How does a small helical protein take hold of a surface where hydrophobic side chains sit among glutamines, charged residues and exposed backbone? That was the problem posed by this site on a bifunctional nuclease family protein. Every structure and outcome here is a computer prediction, and none was measured.

The target sequence, possibly a single domain of the protein, was: MEVLGIAPASGGDQTAVLLRSKGAKRELTLLVGPLEAQGIAVPLQQLKPPRPLTHDLILSLIATLRSHLGRVVITDFKDNIYYATLYIEIDNKEMSIDSRPSDAIALALRANVPIYASNKALNNARPGQSIR

The starting minibinder, 64 residues long, was: NPAAERRRSAENLRKALRFIRMLFRLGGSPRMVREFVGFFRQFLVPDHYGELLREYERLARAAQ

This is the structural model for those sequences.
């Protein structure tokens, strides 16, 4: 999946994150809150913060523990909420961590790692709501 | 280093201007776009933030 961008939604008052599969056959639109969208906008627009933001700090902590983010997966859509999983390589083992999709995307863009979507998430690819 | 800070701020200003112009072009409301303008303040020195605010105000008026 590639992040196409951030766009207005719902009459222009809400924010959406737009993703498309390689091959351009499948799309996801994730409605997000303003804080979540801002975290994605920073790496997407290549803004240079004067200090590490929260997602930058998370990746620094992972690196300090001699580990790295390998990939993220948007795993499910349930009760109008999308779910995501971070896959982290630690000591030659892979560990998974549940995450909000916005955080997973923000981290993946910063770490330059793949973003996947499960068939379950893609098959529910209609305009959705992120209830937070 | 003030000179480096100002160069970084100038680069961020270009990116922020491009971004808010795109959001308005795609139909973003002034309220929605204002959230990003406020967020971008931390990336800019004060006079560059002033430039961003002025462009926002111009675009918001044009969106009426």
């Amino acid at each position: 999946m590639e992040v196409l961008g951030i766009a207005p939604a719902s009459g222009g008052d809400q924010t959406a994150v737009l993703l498309r599969s390689k091959g351009a056959k499948r799309e996801l639109t994730l409605l997000v809150g303003p804080l979540e969208a801002q975290g994605i906008a920073v790496p997407l627009q290549q803004l240079k913060p004067p200090r590490p933001l929260t997602h930058d700090l998370i990746l620094s902590l992972i690196a300090t523990l001699r580990s790295h983010l390998g990939r993220v997966v948007i795993t499910d859509f349930k009760d109008n909420i999308y779910y995501a999983t971070l896959y982290i390589e630690i000591d030659n083992k892979e560990m998974s961590i549940d995450s909000r999709p916005s955080d997973a995307i923000a981290l993946a863009l910063r770490a330059n790692v793949p973003i996947y979507a499960s068939n379950k998430a893609l098959n529910n690819a209609r305009p959705g709501q992120s209830i937070r | 280093n003030p000179a480096a800070e100002r160069r970084r701020s100038a680069e961020n200003l270009r990116k922020a201007l491009r971004f808010i112009r795109m959001l308005f072009r795609l139909g973003g409301s002034p309220r929605m776009v204002r959230e990003f303008v406020g967020f971008f303040r931390q990336f800019l020195v004060p006079d560059h933030y002033g430039e961003l605010l002025r462009e926002y105000e111009r675009l918001a008026r044009a969106a009426q």

On one side of the site, the target offered strand residues I6, A7 and P8, near a loop bearing G12 and D13. In the middle lay a helix carrying A37, Q38, A41, V42 and Q45, and beyond it a loop running from Q46 to L53. The binder met these with two helices and their connecting loop. Each variant was made from, and compared with, the best design up to that point, the parent sequence.

We began with M32S, in the binder's second helix, where methionine lay against target P8, D13 and T15. The variant scored about level with the parent sequence and was not kept. Serine formed a hydrogen bond to the target's G12 backbone, while binder S29 lost bonds to G12 and D13, so gains and losses may have cancelled.

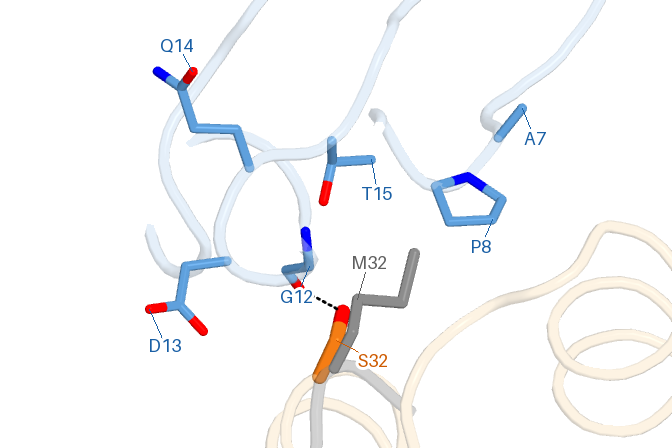
M32S is shown with the old side chain gray, the new one orange, and target residues including P8, G12, D13 and T15 blue. Throughout, dashed lines are the polar contacts of just the one model drawn; a bond that most other predictions lack is treated as absent in the text.

L23H replaced a leucine in the first helix that rested on target P8. The prediction was essentially unchanged, and leucine stayed. Histidine reached target I6, A7 and P8, and binder R31 gained a salt bridge to target D13, but the added contacts brought no evident advantage.

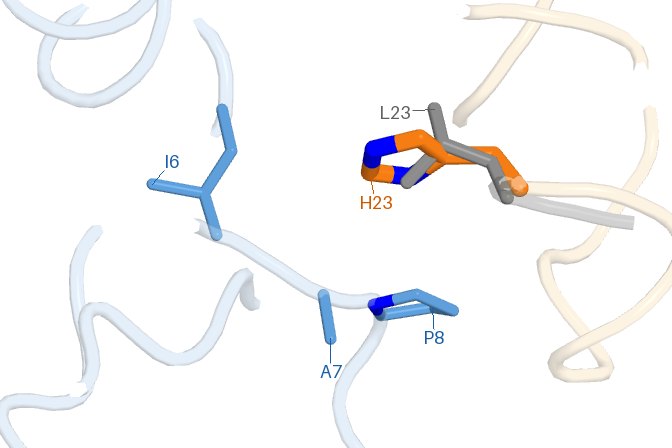
L23H is shown beside target I6, A7 and P8.

R8T/L23M/F43Y altered both binder helices. R8 had leaned on target K48 and P50, L23 on P8, and F43 on V42, L47, K48 and P49. This variant underperformed in silico. It could not be placed reliably on the target, and no single substitution could be blamed.

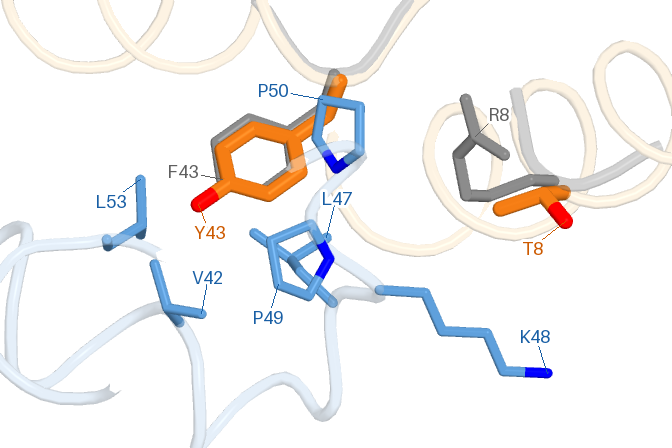
F43Y and R8T are shown with target V42, L47, K48, P49 and P50.

F19V changed a first-helix phenylalanine that touched target I6 and Q45. The predicted loss was large. No dependable binding arrangement emerged, but a short, branched valine probably could not span the target's strand and helix as the ring had.

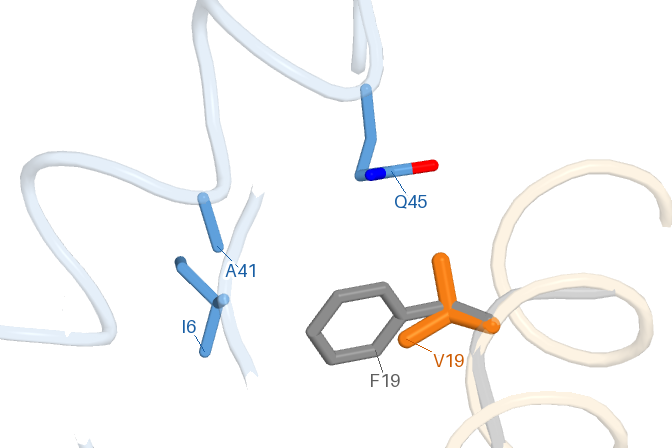
F19V is laid onto the parent sequence's pose near target I6, A41 and Q45.

F43V made the same exchange in the second helix, where the ring met target V42, L47, K48 and P49. It scored far below the parent sequence, and its position on the target was uncertain. Valine likely left much of this hydrophobic patch uncovered.

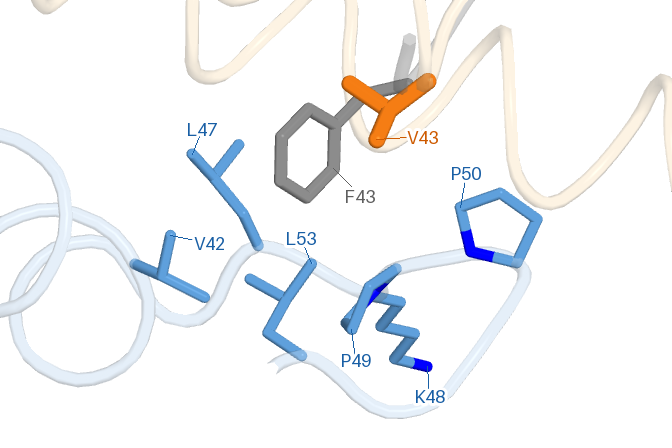
F43V is overlaid on the parent sequence's pose beside target V42, L47, K48 and P49.

F36R/F39N replaced two rings in the second helix. F36 had contacted target T15, A37 and Q38, and F39 had contacted Q38 and V42. The pair was computed to be strongly unfavorable, and gave no trustworthy complex. Polar groups were plausibly costly to bury against alanine and valine, although the two effects could not be separated.

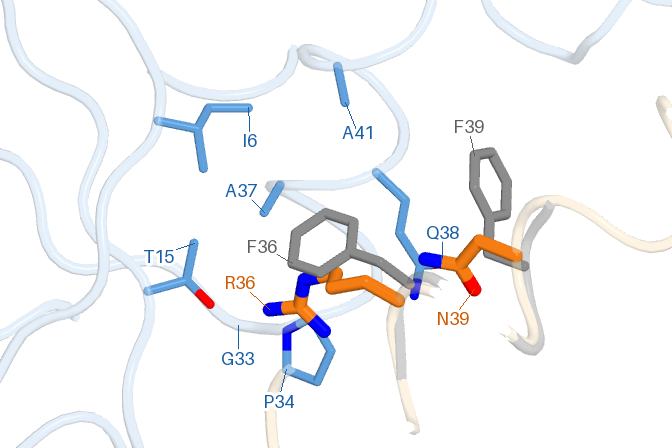
F36R/F39N is superimposed on the parent sequence's pose near target T15, A37, Q38 and A41.

F36W put a larger aromatic where phenylalanine had met target T15, A37 and Q38. It outperformed the parent sequence in silico and was carried forward. Tryptophan kept A37 and Q38, gave up T15, and reached I6 and A41. The small alanines probably left room for the broad indole to lie along the target helix. That apparently outweighed the loss of binder E35's hydrogen bond to Q38 and binder F43's contact with V42.

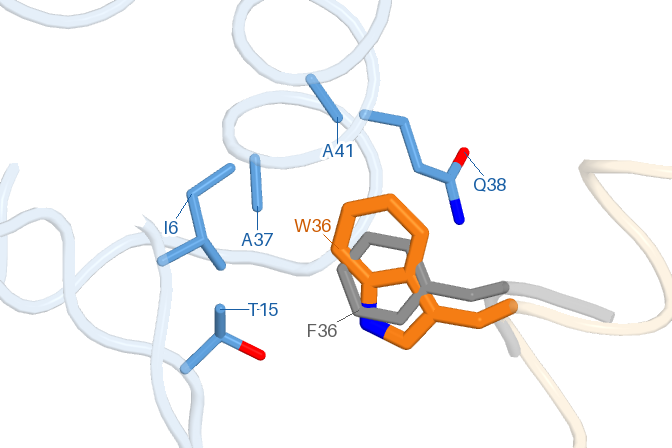
F36W is shown among target I6, T15, A37, Q38 and A41.

Next came K15R/G28A/E35G. In the first helix, K15 had touched target Q46 and L47 and bonded to the Q46 backbone. Loop residue G28 only grazed target P8 and G12, as second-helix E35 did P34 and Q38. The result was a predicted gain, and all three substitutions were kept. Arginine retained the Q46 interactions, alanine settled against P8, and glycine remained peripheral. Elsewhere, binder L26 gained target A7 and F43 recovered V42, while F19 lost I6, L23 loosened from P8, and S29 lost a bond to G12. The new methyl against proline may have helped, but its effect was not isolated.

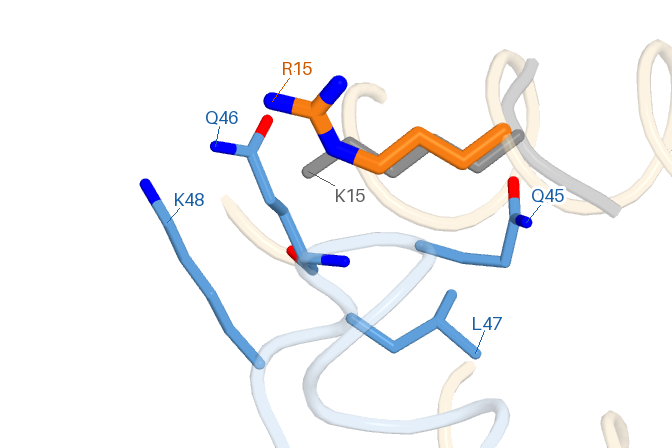
K15R is shown alongside target Q45, Q46, L47 and K48.

E11A/F19M/F39W changed the binder's salt-bridge partner for target K48, the ring on Q45, and the ring on Q38 and V42, respectively. It was expected to reduce affinity sharply. The salt bridge vanished, methionine touched I6 in place of Q45, and tryptophan added L47 and a hydrogen bond to Q38. Binder F43 also lost V42, so crowding by the larger ring may have compounded the first-helix losses.

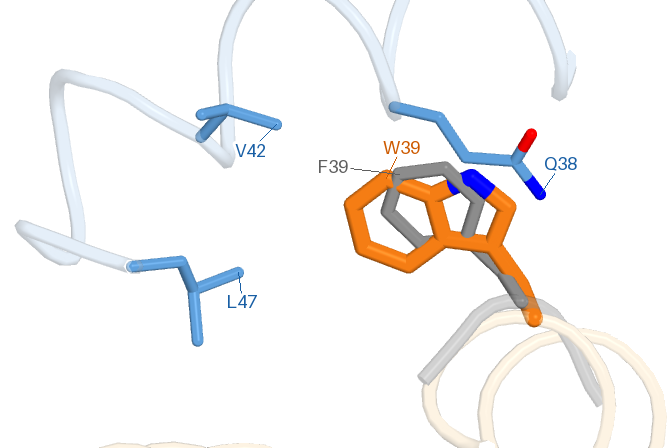
F39W is shown with target Q38, V42 and L47.

R15K/F19Y/F43Y restored lysine opposite target Q46 and added hydroxyls to the rings facing Q45 and the patch around L47. The variant fell far below the parent sequence in silico, with no well-defined placement. Since lysine had been tolerated earlier, the tyrosines were likelier causes, perhaps because a buried hydroxyl needs both space and a bonding partner.

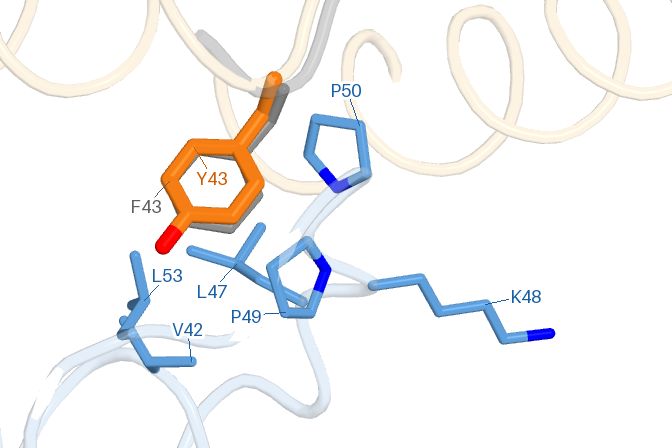
F43Y is shown near target V42, L47, P49 and L53.

R15E reversed the charge of the binder residue that lay against target Q46 and bonded to its backbone. A large predicted loss followed. Glutamate merely brushed Q45 and L47. Unlike lysine or arginine, a carboxylate cannot donate a hydrogen bond to a backbone carbonyl, and it may have been repelled there.

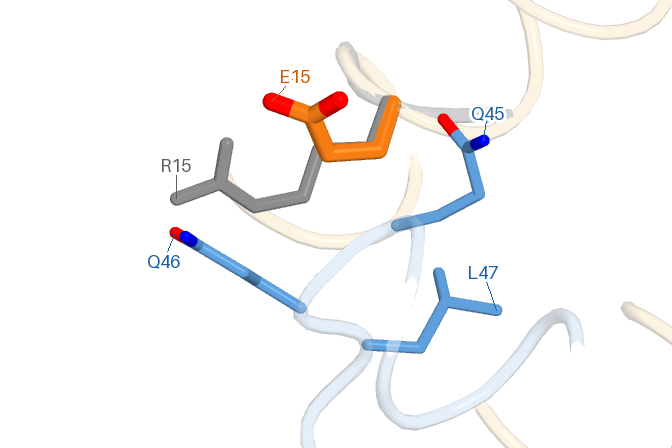
R15E is shown next to target Q45, Q46 and L47.

A16I/L23Q changed two first-helix positions, where alanine had made no consistent contact and leucine by now only skimmed target P8. The pair was computed to be favorable and joined the parent sequence. Isoleucine reached target L47, and glutamine bonded to the backbone of target I6. Binder R15 traded its hydrogen bond for contact with L47, and W36 again lay against I6. Better burial of L47, a partner for the strand's backbone, or both could explain the gain.

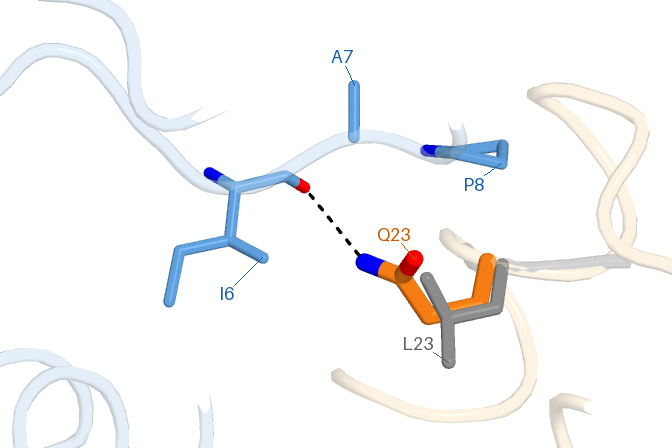
L23Q is shown along target I6, A7 and P8.

In E5R/N12L/F43M, binder E5 had lacked a steady partner, N12 had touched target L47 and bonded to the K48 backbone, and F43 had covered V42, L47, K48, P49 and L53. The variant scored far below the parent sequence. Arginine found no partner, leucine kept L47 without the bond, and methionine met only L47, P49 and P50. Both the missing bond and the missing ring were plausible causes.

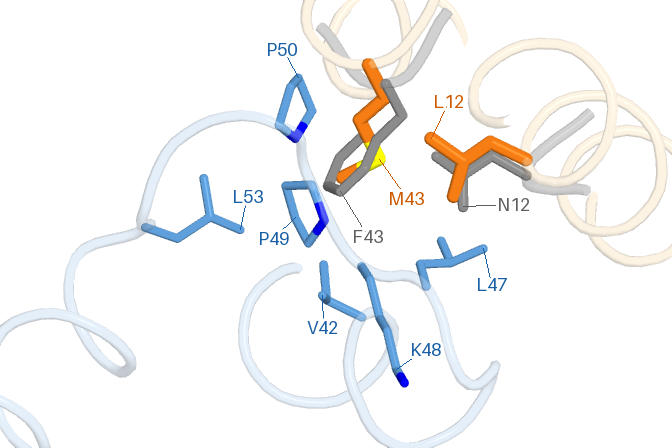
F43M and N12L are shown with target V42, L47, K48, P49 and L53.

E5L/G27N involved the margins, with binder E5 off the interface and loop residue G27 just in reach of target P8. It underperformed in silico. The contacts were unchanged and did not explain the result, though the loop may have preferred glycine's flexibility.

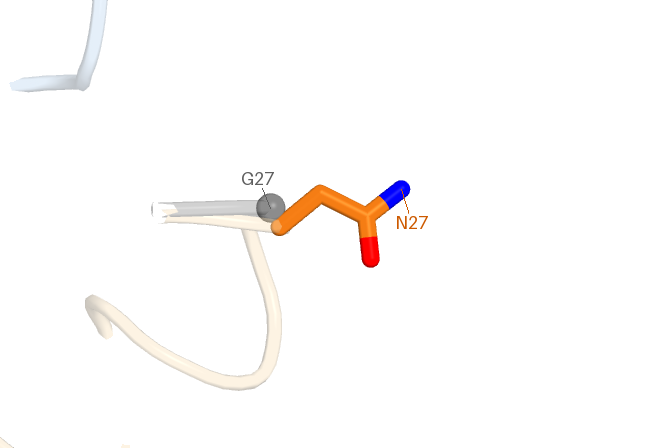
G27N is shown with no target residue close enough to be drawn.

I16L/Q23D/F43S replaced the isoleucine on target L47, the glutamine bonded to the I6 backbone, and the ring between V42 and the target loop. It was computed to be highly unfavorable, and the binder had no reliable position. Losing the ring fitted the result for F43V, although the shorter, charged aspartate and the reshaped side chain at position 16 may also have contributed.

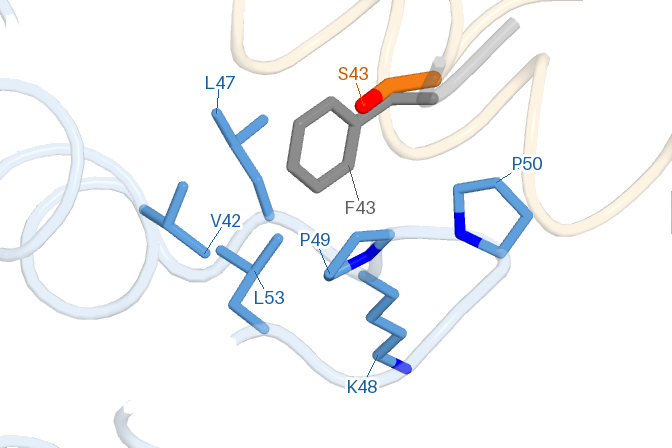
F43S is shown facing target V42, L47, K48, P49 and L53.

E5F/N12Q/Q42R changed the unengaged E5, the asparagine bonded to target K48, and a second-helix glutamine at the fringe of target P50 and L53. The outcome was a predicted loss. Yet phenylalanine gained P50, glutamine preserved both the L47 contact and the backbone bond, and arginine stayed at the fringe. The contacts offered no clear explanation.

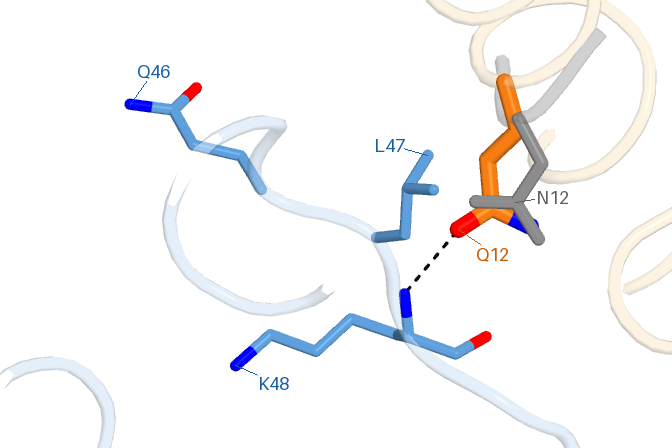
N12Q is shown beside target Q46, L47 and K48.

Q23V/W36M replaced the binder's amide at the target's I6 backbone and its indole against I6, A37, Q38 and A41. This was expected to reduce affinity greatly. Valine made only glancing contact with P8, and methionine with Q38. The binder had probably lost both a polar anchor and a broad packing surface, which F19's renewed contact with I6 could not replace.

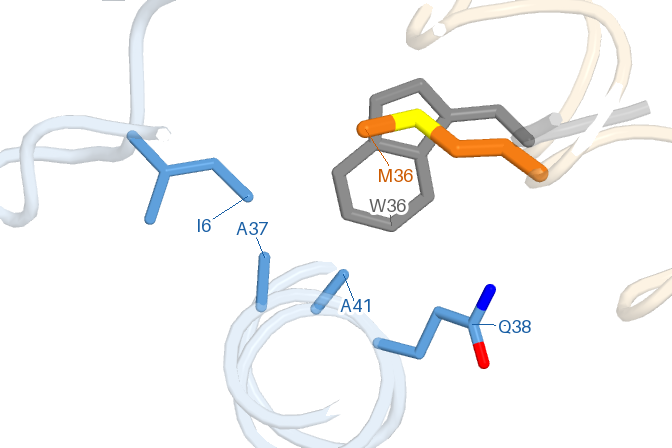
W36M is shown among target I6, A37, Q38 and A41.

N12L, on its own, replaced the asparagine that touched target L47 and bonded to the K48 backbone. It underperformed by a wide margin in silico. Leucine still met L47 but could not form the bond, while binder R8 lost K48, and R15 exchanged its packing against Q46 and L47 for a backbone bond. The amide therefore seemed to hold the first helix in register with this loop, and its loss may have been enough to account for E5R/N12L/F43M.

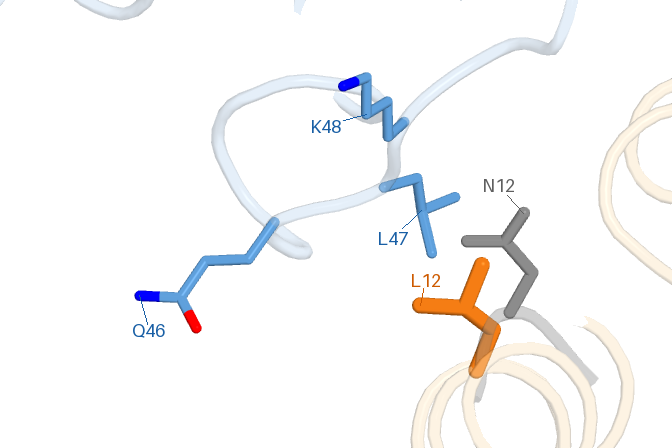
N12L is shown with target Q46, L47 and K48.

The best design overall carried K15R/A16I/L23Q/G28A/E35G/F36W. It scored far above the starting design in silico, and its interface was predicted with confidence.

Its sequence was: NPAAERRRSAENLRRILRFIRMQFRLGASPRMVRGWVGFFRQFLVPDHYGELLREYERLARAAQ

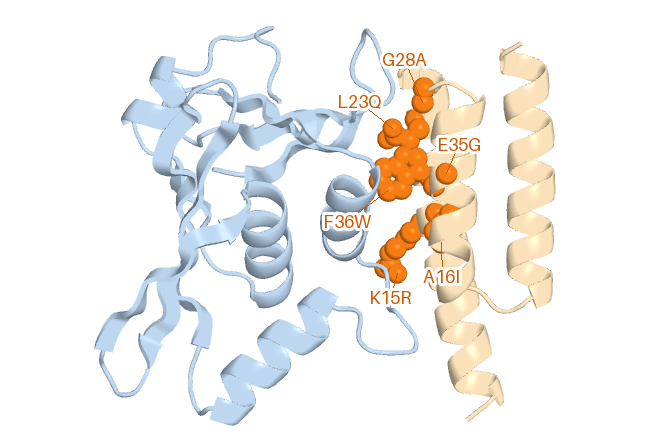
The whole final complex is shown with the target pale blue, the binder pale orange, and side chains that differ from the start as orange spheres.

So what did this target want from a binder? The predictions favored an aromatic core, with tryptophan at binder position 36 over target I6, A37 and A41, phenylalanine at 19 against Q45, and phenylalanine at 43 in the patch around V42, L47 and P49. Binder F39 and F40 completed that surface, though neither was varied alone.

Around the core, they favored polar side chains able to pair with the target's backbone, most clearly asparagine at 12 for K48, together with a positive side chain at 15 near Q46. Glutamine at 23, isoleucine at 16 and alanine at 28 also appeared suitable, but were supported only in combinations. The predictions argued against shrinking the rings at 19 and 43, making position 12 hydrophobic, or placing an acid at 15. Less directly, they disfavored tyrosine at 19 or 43 and nonaromatic residues at 36 and 39.